An aspartate on an acid-rich helix of the target sits where all three binding loops of a nanobody meet. The target is a response regulatory domain-containing protein from Myxococcaceae. All structures here, and the effects of all edits, are computed rather than measured.

Target sequence: MGKRPTVLVLNGSEDLIEALEELLSEVGFQTKGARVQDIARGPLDFTTLVKETHPAVIVYDISVPFDLSWATFQKLAASPAAAGIPFVLTTTNREGAKEYTGPDVIELLLKPYDIDQFTRAVSLAARQGAGGAAVR

Starting nanobody: DVQLVESGGGLVQAGGSLGLSCAASGTNFLVVKPGWYRQAPGKQREMVATSRKRDDLTYADSAKGRFTISRDNAKNTVYLQMNSLKPEDTAVYYCNYYIVTLDGVSGDYWGQGTQVTVSS

Structure prediction before any mutation:
């Protein structure tokens, strides 16, 4: 029997990371959380993080300032370590949502969203990822 | 916009037991840390028990071994089971929820309080 798929939760709020990890664990995922600022401006190496956790899905929040947050996302998504890993994006930026697309973006959620929308989007992304959720 | 509904208070004889519950309702939030506090007449409000994710429970010394905090995440409800009650446990008991919104804004919410009276 394969391991549960891992979701990598990237967000600026440690409290929200903790709460999302708890929510995702309750619906059957393993989780790893990291603050985006620790990756973008701190000591946390994204390639190492991805290689150690083998995430089936990466959840990333596009926050203010939106242009910088989007640019950070693009750098992470372009990393060879993230190749083939689907992203679920969240944002309050309705105008920018039309531009937050790419081959690896499976779902973009406008805030505020329902928790059921969130867990469904993550589950869908994990199911549509390479090789499925049963064995990784 | 979070609302808390407390229940379970009342009058009980010393040595007895009482269960409290507090349900949180509302949208666009996740619960980080629910807990129970109490305030006896003329005293400062004090922590009784808190629960953080991954079974991280904290109890005041006065509650250890007699009180048990538990939570039902599906119902956004926290419970406090109080056994071996003493007159000094007489207080107004408040539930507290530390929550985070989906935008990452954190804050504390408090119930209106429920009276627990332990008669000798």
């Amino acid at each position: 029997m394969g391991k549960r798929p891992t979701v990598l939760v990237l967000n600026g709020s440690e409290d929200l990371i903790e709460a999302l990890e708890e929510l995702l664990s309750e619906v059957g995922f393993q989780t790893k959380g990291a603050r985006v600022q620790d990756i973008a401006r701190g000591p946390l190496d994204f390639t190492t993080l991805v290689k150690e956790t083998h995430p089936a899905v990466i959840v990333y929040d596009i926050s203010v300032p939106f242009d910088l947050s989007w640019a950070t996302f693009q750098k992470l998504a372009a990393s060879p370590a993230a190749a083939g890993i689907p992203f679920v994006l969240t944002t309050t930026n309705r105008e920018g949502a039309k531009e937050y697309t790419g081959p690896d973006v499976i779902e973009l959620l406008l805030k505020p969203y329902d928790i059921d929308q969130f867990t469904r989007a993550v589950s869908l992304a994990a199911r549509q990822g390479a090789g499925g959720a049963a064995v990784r | 916009d979070v609302q808390l509904v407390e229940s379970g208070g009342g009058l009980v004889q010393a040595g007895g037991s009482l269960g409290l519950s507090c349900a949180a309702s509302g949208t666009n939030f996740l619960v980080v840390k629910p807990g129970w506090y109490r305030q006896a007449p003329g005293k400062q409000r004090e922590m009784v028990a808190t629960s953080r994710k991954r079974d991280d429970l904290t109890y005041a010394d006065s509650a250890k071994g007699r009180f048990t905090i538990s939570r039902d995440n599906a119902k956004n409800t926290v419970y406090l089971q109080m056994n071996s009650l003493k007159p000094e446990d007489t207080a107004v008991y408040y539930c507290n929820y530390y929550i985070v919104t989906l935008d990452g804004v954190s804050g504390d919410y408090w119930g209106q309080g429920t009276q627990v009276t332990v008669s000798s």

Numbering runs sequentially along each chain, not by an antibody scheme. That aspartate, the target's Asp15, accepts hydrogen bonds from the binder's Tyr98 and Ser106, lies against its Val32 and Val100, and forms a salt bridge with its Arg52. Nearby, the binder's Leu30 covers a nonpolar target patch of Ala19, Leu20 and Ile115, while its Leu102 and Asp103 meet a target loop at Tyr113 and Lys111. Each variant is built on and compared with the reference, the best design so far, which at first is this nanobody.

With leucine in place of Tyr98 and isoleucine in place of Leu102, both in CDR3, the nanobody is predicted to bind more weakly. Isoleucine keeps the contact with target Tyr113 and adds Lys111. Leucine, however, cannot hydrogen-bond to target Asp15, which also loses its salt bridge to binder Arg52. Those polar losses probably outweigh the added packing.

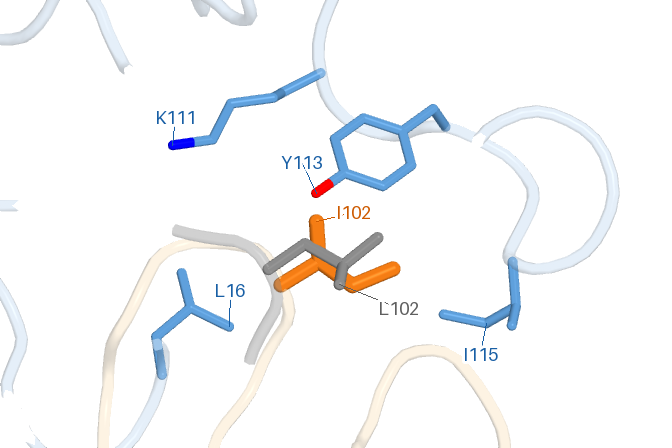
Isoleucine (orange) in place of Leu102 (gray), with target Leu16, Lys111, Tyr113 and Ile115 in blue. Only one of the repeated predictions is pictured each time, with dashes for its possible hydrogen bonds; the discussion ignores those that don't recur across predictions.

Aspartate in place of Tyr98 and glycine in place of Leu102 make a far poorer predicted binder. The variant cannot be placed reliably on the target, so any explanation rests on chemistry: aspartate would bring a like charge toward target Asp15, and glycine leaves no side chain to cover target Tyr113.

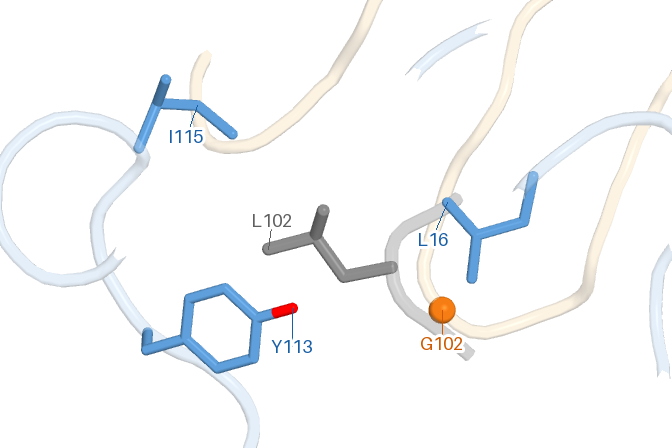
Glycine in place of Leu102, overlaid on the reference pose beside target Leu16, Tyr113 and Ile115.

When phenylalanine in place of Tyr98 accompanies glycine in place of Leu102, predicted affinity falls steeply, again with no dependable pose. Phenylalanine keeps the ring but lacks the hydroxyl that bonded to target Asp15. Glycine, besides removing packing, may make CDR3 too flexible.

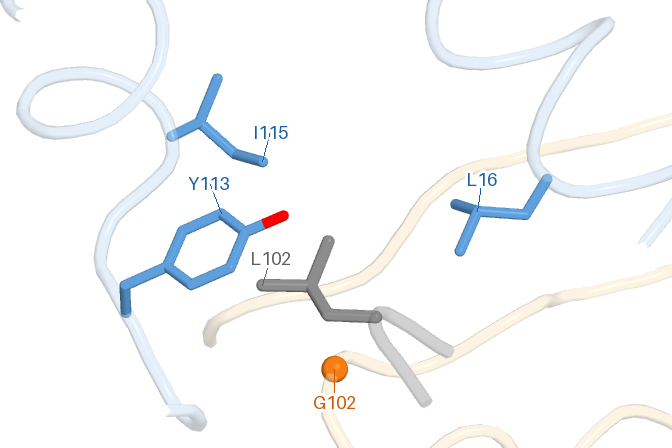
Glycine in place of Leu102, with this variant laid onto the reference pose near target Tyr113 and Ile115.

Valine in place of Leu30 in CDR1, with tyrosine in place of Ser106 in CDR3, is predicted to be strongly deleterious. The binding mode becomes uncertain. Valine may be too short to fill the target patch around Leu20 and Ile115, and tyrosine too long to reproduce serine's hydrogen bond to target Asp15.

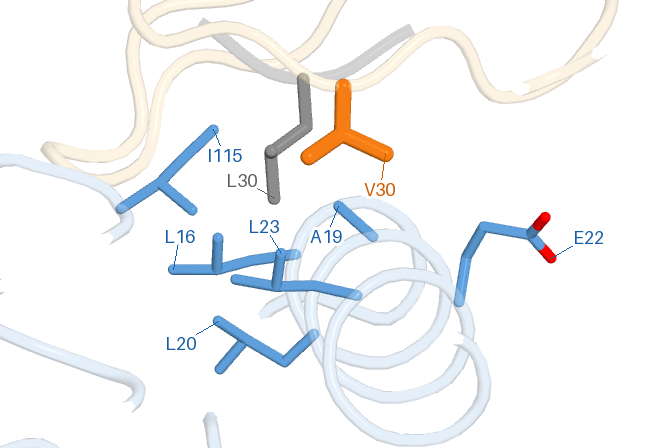
Valine in place of Leu30, near target Ala19, Leu20, Leu23 and Ile115.

With arginine in place of Pro34 in CDR1 and asparagine in place of Thr58 in CDR2, predicted affinity rises. Neither old residue touched the target consistently, nor does the asparagine. Arg34 only grazes target Glu22, but the binder's framework Arg71 gains a salt bridge to that glutamate. Extra positive charge plausibly suits this acidic helix, although the edits cannot be credited separately. Both enter the reference.

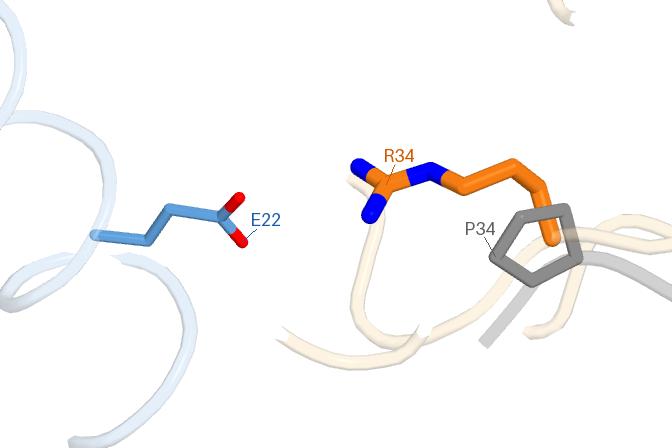
Arginine in place of Pro34, with target Glu22.

A variant with glutamate in place of Arg52 in CDR2, plus asparagine in place of Tyr98 and lysine in place of Gly104 in CDR3, is predicted to bind much more weakly. Lysine reaches further than glycine, pairing with target Asp61 and hydrogen-bonding to Asn11 and Ser63. Yet position 52 gives up its salt bridges to target Asp15 and Glu18, and positions 98 and 106 stop bonding to Asp15. The new contacts apparently cannot repay these losses.

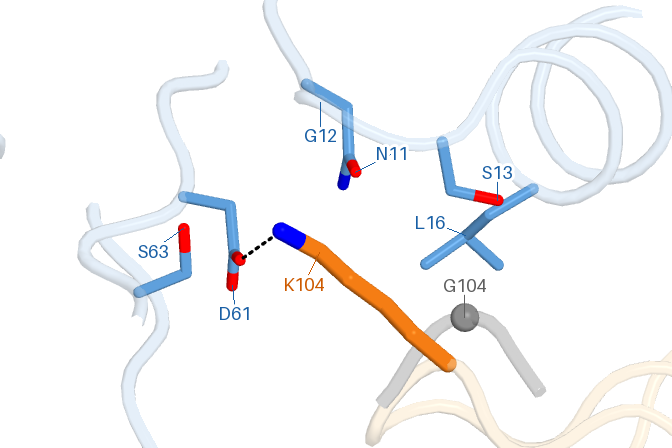
Lysine in place of Gly104, among target Asn11, Ser13, Asp61 and Ser63.

Tyrosine in place of Leu30, glycine in place of Arg52 and arginine in place of Val100 in CDR3 decrease predicted affinity sharply. No trustworthy pose emerges. Glycine cannot form salt bridges, tyrosine may crowd the nonpolar patch, and arginine would put a charge where valine lay against target Leu16.

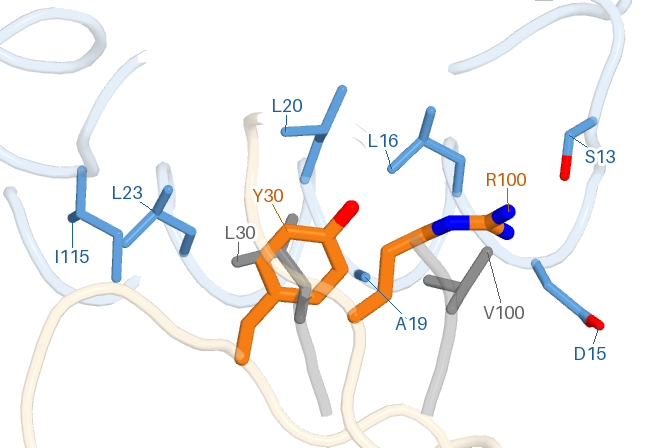
Tyrosine in place of Leu30 and arginine in place of Val100, with target Asp15, Leu16, Leu20 and Ile115.

Leucine in place of Tyr98 and aspartate in place of Ser106 give a poorer predicted binder. Both old side chains offered a hydroxyl to target Asp15. Now leucine scarcely reaches it and aspartate sets a negative charge beside it, probably turning attraction into repulsion.

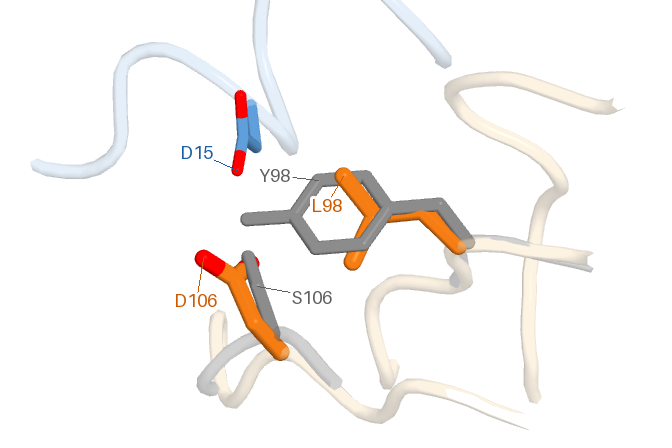
Aspartate in place of Ser106 and leucine in place of Tyr98, around target Asp15.

With lysine in place of Arg54 and arginine in place of Asp56 in CDR2, plus tyrosine in place of Val100, predicted affinity falls a long way. Position 54 loses its faint contact, while Arg56 gains a salt bridge to target Glu18. Tyr100 retains valine's packing and bonds to target Ser13, but binder Tyr98 and Ser106 both let go of Asp15. The larger ring may be disturbing its neighbours.

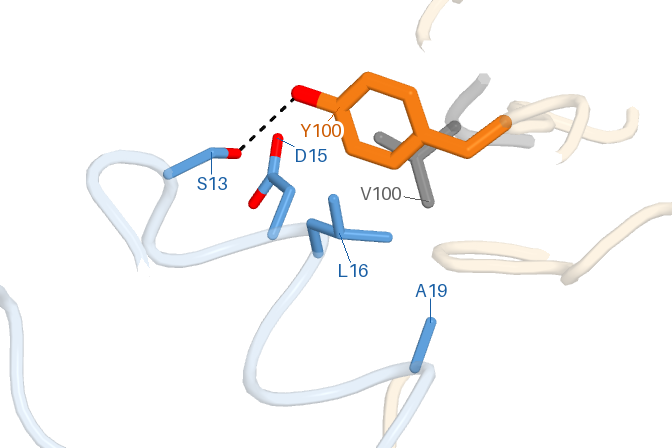
Tyrosine in place of Val100, with target Ser13, Asp15, Leu16 and Ala19.

Glycine in place of Asn28 in CDR1, paired with leucine in place of Gly104, is predicted to be highly deleterious, and the modelled complex is too uncertain to read. In the reference, Asn28 rests on target Pro112 and Gly104 skims target Ser13 and Leu16. One edit thus removes a contacting side chain, while the other adds bulk where room may be scarce.

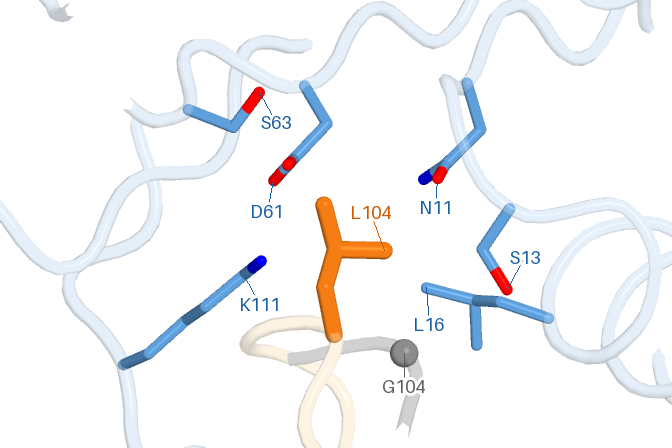
Leucine in place of Gly104, near target Asn11, Ser13, Leu16 and Lys111.

Given arginine in place of Tyr98 and serine in place of Gly104, the nanobody is predicted to bind more weakly. Arginine exchanges the hydrogen bond to target Asp15 for a salt bridge, and serine, like glycine, touches the target only lightly. These contacts look favorable or harmless and do not explain the result.

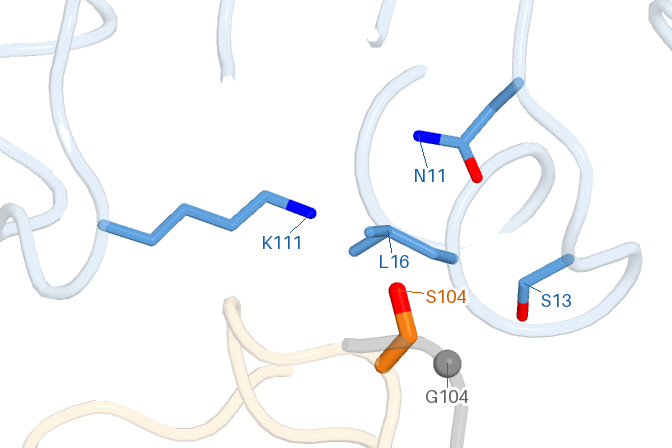
Serine in place of Gly104, with target Asn11, Ser13, Leu16 and Lys111.

With glutamine in place of Asp103 in CDR3 and aspartate in place of Ser106, predicted affinity decreases. Glutamine trades the salt bridge to target Lys111 for contact with Pro112 and a hydrogen bond to the Tyr113 backbone. Asp106 again replaces a hydrogen bond to target Asp15 with a like charge, which makes it a suspect, though it has not been tested alone.

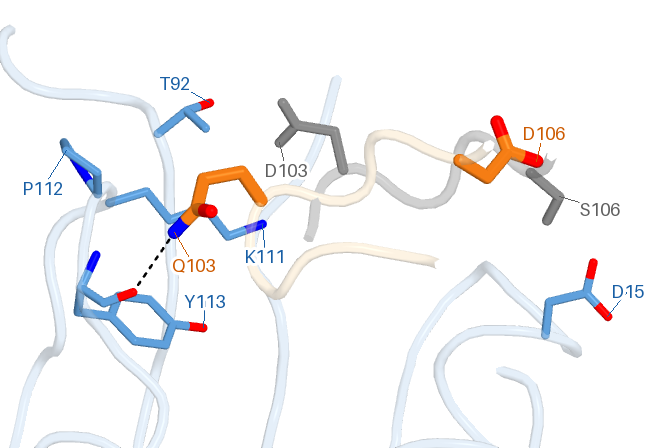
Glutamine in place of Asp103 and aspartate in place of Ser106, with target Asp15, Lys111, Pro112 and Tyr113.

Leucine in place of Asn28, tyrosine in place of Arg52 and phenylalanine in place of Tyr98 yield a much poorer predicted binder. Leucine sits more loosely on target Pro112. Tyr52 offers only a hydrogen bond to target Glu18, where arginine bridged both Glu18 and Asp15, and Phe98 cannot hydrogen-bond to Asp15. Depriving these carboxylates of partners is a likely cost.

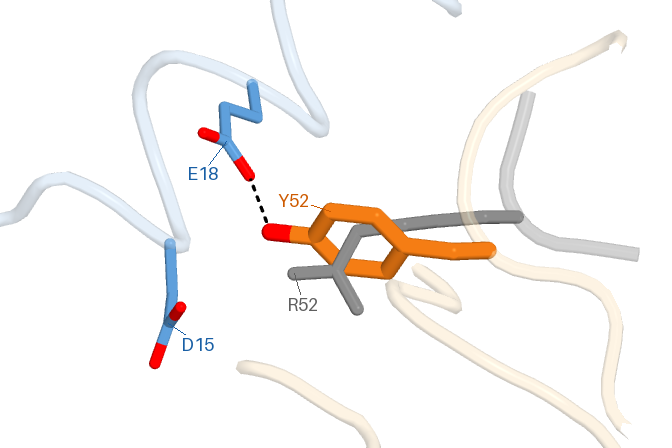
Tyrosine in place of Arg52, beside target Asp15 and Glu18.

Combining valine in place of Leu30, lysine in place of Arg34 and isoleucine in place of Val100 lowers predicted affinity greatly. Lysine grazes target Glu22 just as arginine did. Val30, however, loses target Leu20 and Ile115, and Ile100 shifts from target Leu16 to Ala19. All these edits are conservative, which suggests that this nonpolar surface is selective about shape.

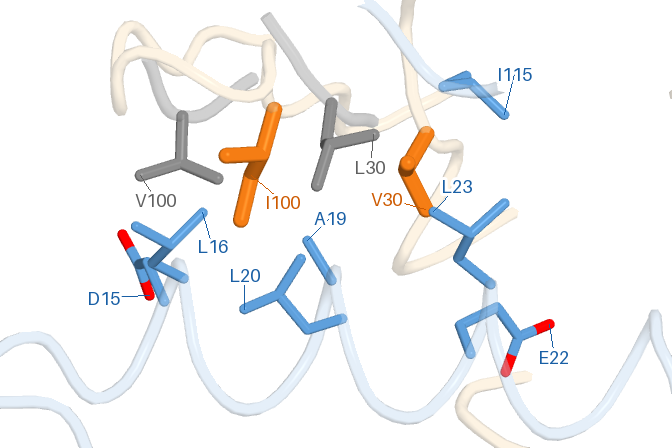
Valine in place of Leu30 and isoleucine in place of Val100, with target Leu16, Ala19, Leu20 and Ile115.

A variant with tyrosine in place of Lys53 in CDR2 and serine in place of Gly107 in CDR3 is predicted to bind more tightly. Lysine lay against target Glu18 alone, whereas the ring spreads across Glu18, Glu21 and Glu22. Binder Arg54 also gains salt bridges to target Glu14 and Glu21, while position 107 stays out of steady contact. Glutamates have nonpolar stems as well as charged tips, which may be why a ring fits here. Both edits are carried forward, and in this new reference Arg34 forms a salt bridge with target Glu22.

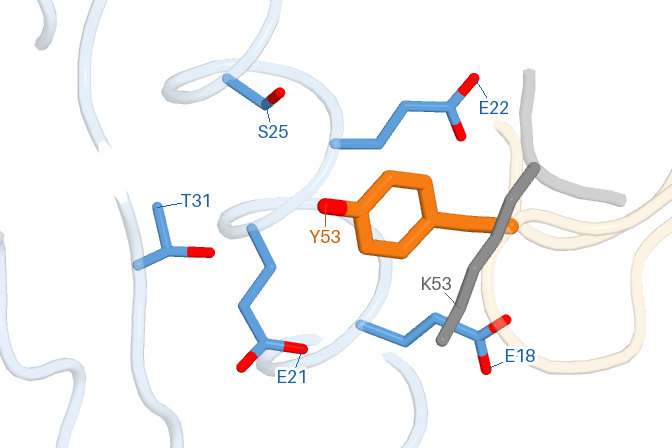
Tyrosine in place of Lys53, with target Glu18, Glu21, Glu22 and Ser25.

Leucine in place of Val32 in CDR1, lysine in place of Tyr53 and threonine in place of Val100 are together predicted to be deleterious. Leucine extends from target Asp15 to Glu18 and Ala19, but lysine retreats to Glu18 and threonine keeps only Leu16. Binder Arg34 and Arg54 lose their bridges to target Glu22 and Glu14, respectively. This is consistent with a useful role for Tyr53, without isolating it.

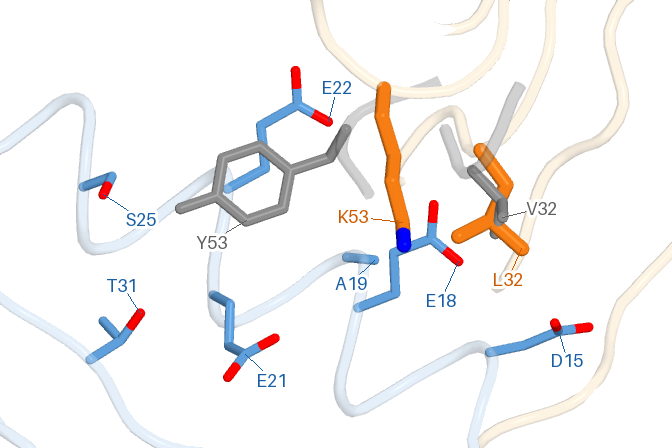
Lysine in place of Tyr53 and leucine in place of Val32, with target Asp15, Glu18, Ala19, Glu21 and Glu22.

With tyrosine in place of Arg34 and methionine in place of Gly104, predicted affinity falls sharply. Methionine presses more closely than glycine on target Ser13 and Leu16, but tyrosine abandons target Glu22. The salt bridges from binder Arg54 to target Glu14 and from binder Asp103 to target Lys111 also vanish. The packing seems poor compensation for the lost charge pairs.

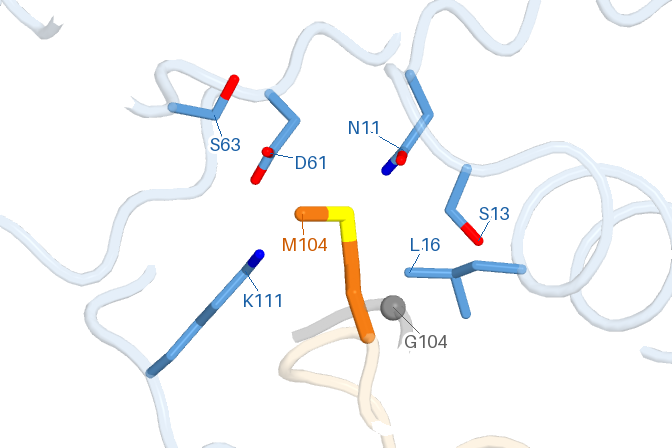
Methionine in place of Gly104, near target Ser13, Leu16 and Lys111.

Serine in place of Thr101, phenylalanine in place of Leu102 and tryptophan in place of Asp103, all in CDR3, make a better predicted binder. Serine brushes target Leu16 as threonine did. Phenylalanine keeps the backbone hydrogen bond to target Lys111 and widens leucine's packing from Tyr113 to include Lys111, Pro112 and Ile115. Tryptophan forfeits the salt bridge to Lys111 and instead lies against that residue and Pro112. Broad aromatic coverage of this loop appears to repay the lost charge pair, and all three edits are kept.

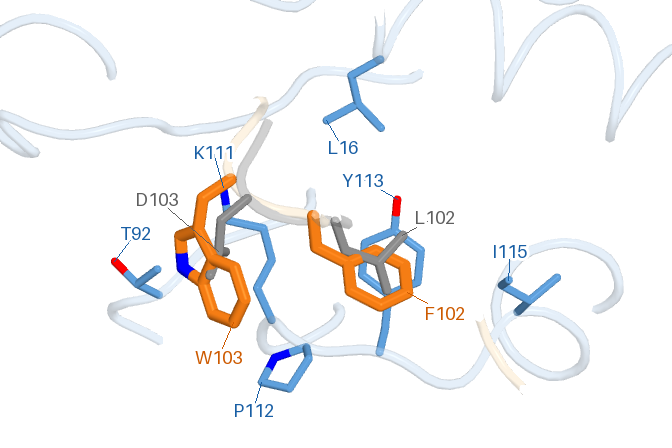
Phenylalanine in place of Leu102 and tryptophan in place of Asp103, with target Lys111, Pro112, Tyr113 and Ile115.

This variant is the best overall. Its interface is modelled with confidence, and it is predicted to bind far more tightly than the starting nanobody.

Final sequence: DVQLVESGGGLVQAGGSLGLSCAASGTNFLVVKRGWYRQAPGKQREMVATSRYRDDLNYADSAKGRFTISRDNAKNTVYLQMNSLKPEDTAVYYCNYYIVSFWGVSSDYWGQGTQVTVSS

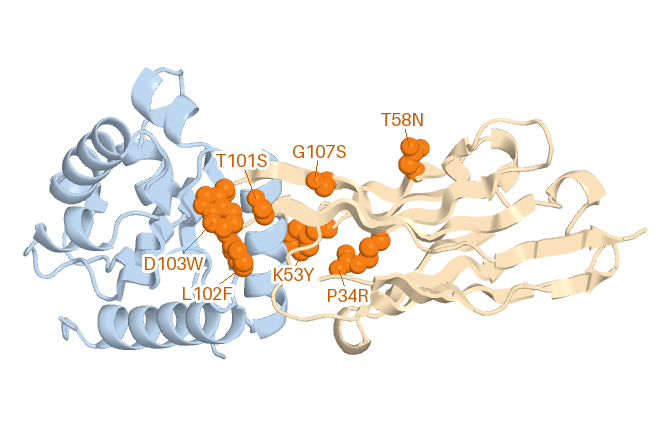
The whole final complex, with the target pale blue, the binder pale orange and the side chains that differ from the start as orange spheres.

The predictions favor a binder that meets the target's acidic helix with arginines: Arg52 for target Asp15 and Glu18, Arg54 for Glu14 and Glu21, and Arg34 and Arg71 for Glu22. Alongside them, the binder's Tyr53 lays a ring across the glutamates, its Asn73 hydrogen-bonds to target Glu22 and Glu26, and its Ser106 offers Asp15 a small hydroxyl. Tyr98 is also worth keeping, since every variant replacing it fared worse, although it is not among the final design's main contacts.

On the nonpolar side, the predictions favor closely fitted aliphatic side chains, with binder Leu30 against target Leu20 and Ile115 and binder Val100 against target Leu16. The target loop from Lys111 to Tyr113 suits aromatics at binder positions 102 and 103, with Asn28 bonding to the target backbone and Gly104 left small.

They disfavor acids near target Asp15, loss of Arg52, glycine at binder position 102, and larger residues at 100 or 104 that add contacts while established ones break. Because every variant combined edits, these preferences for single positions remain inferences.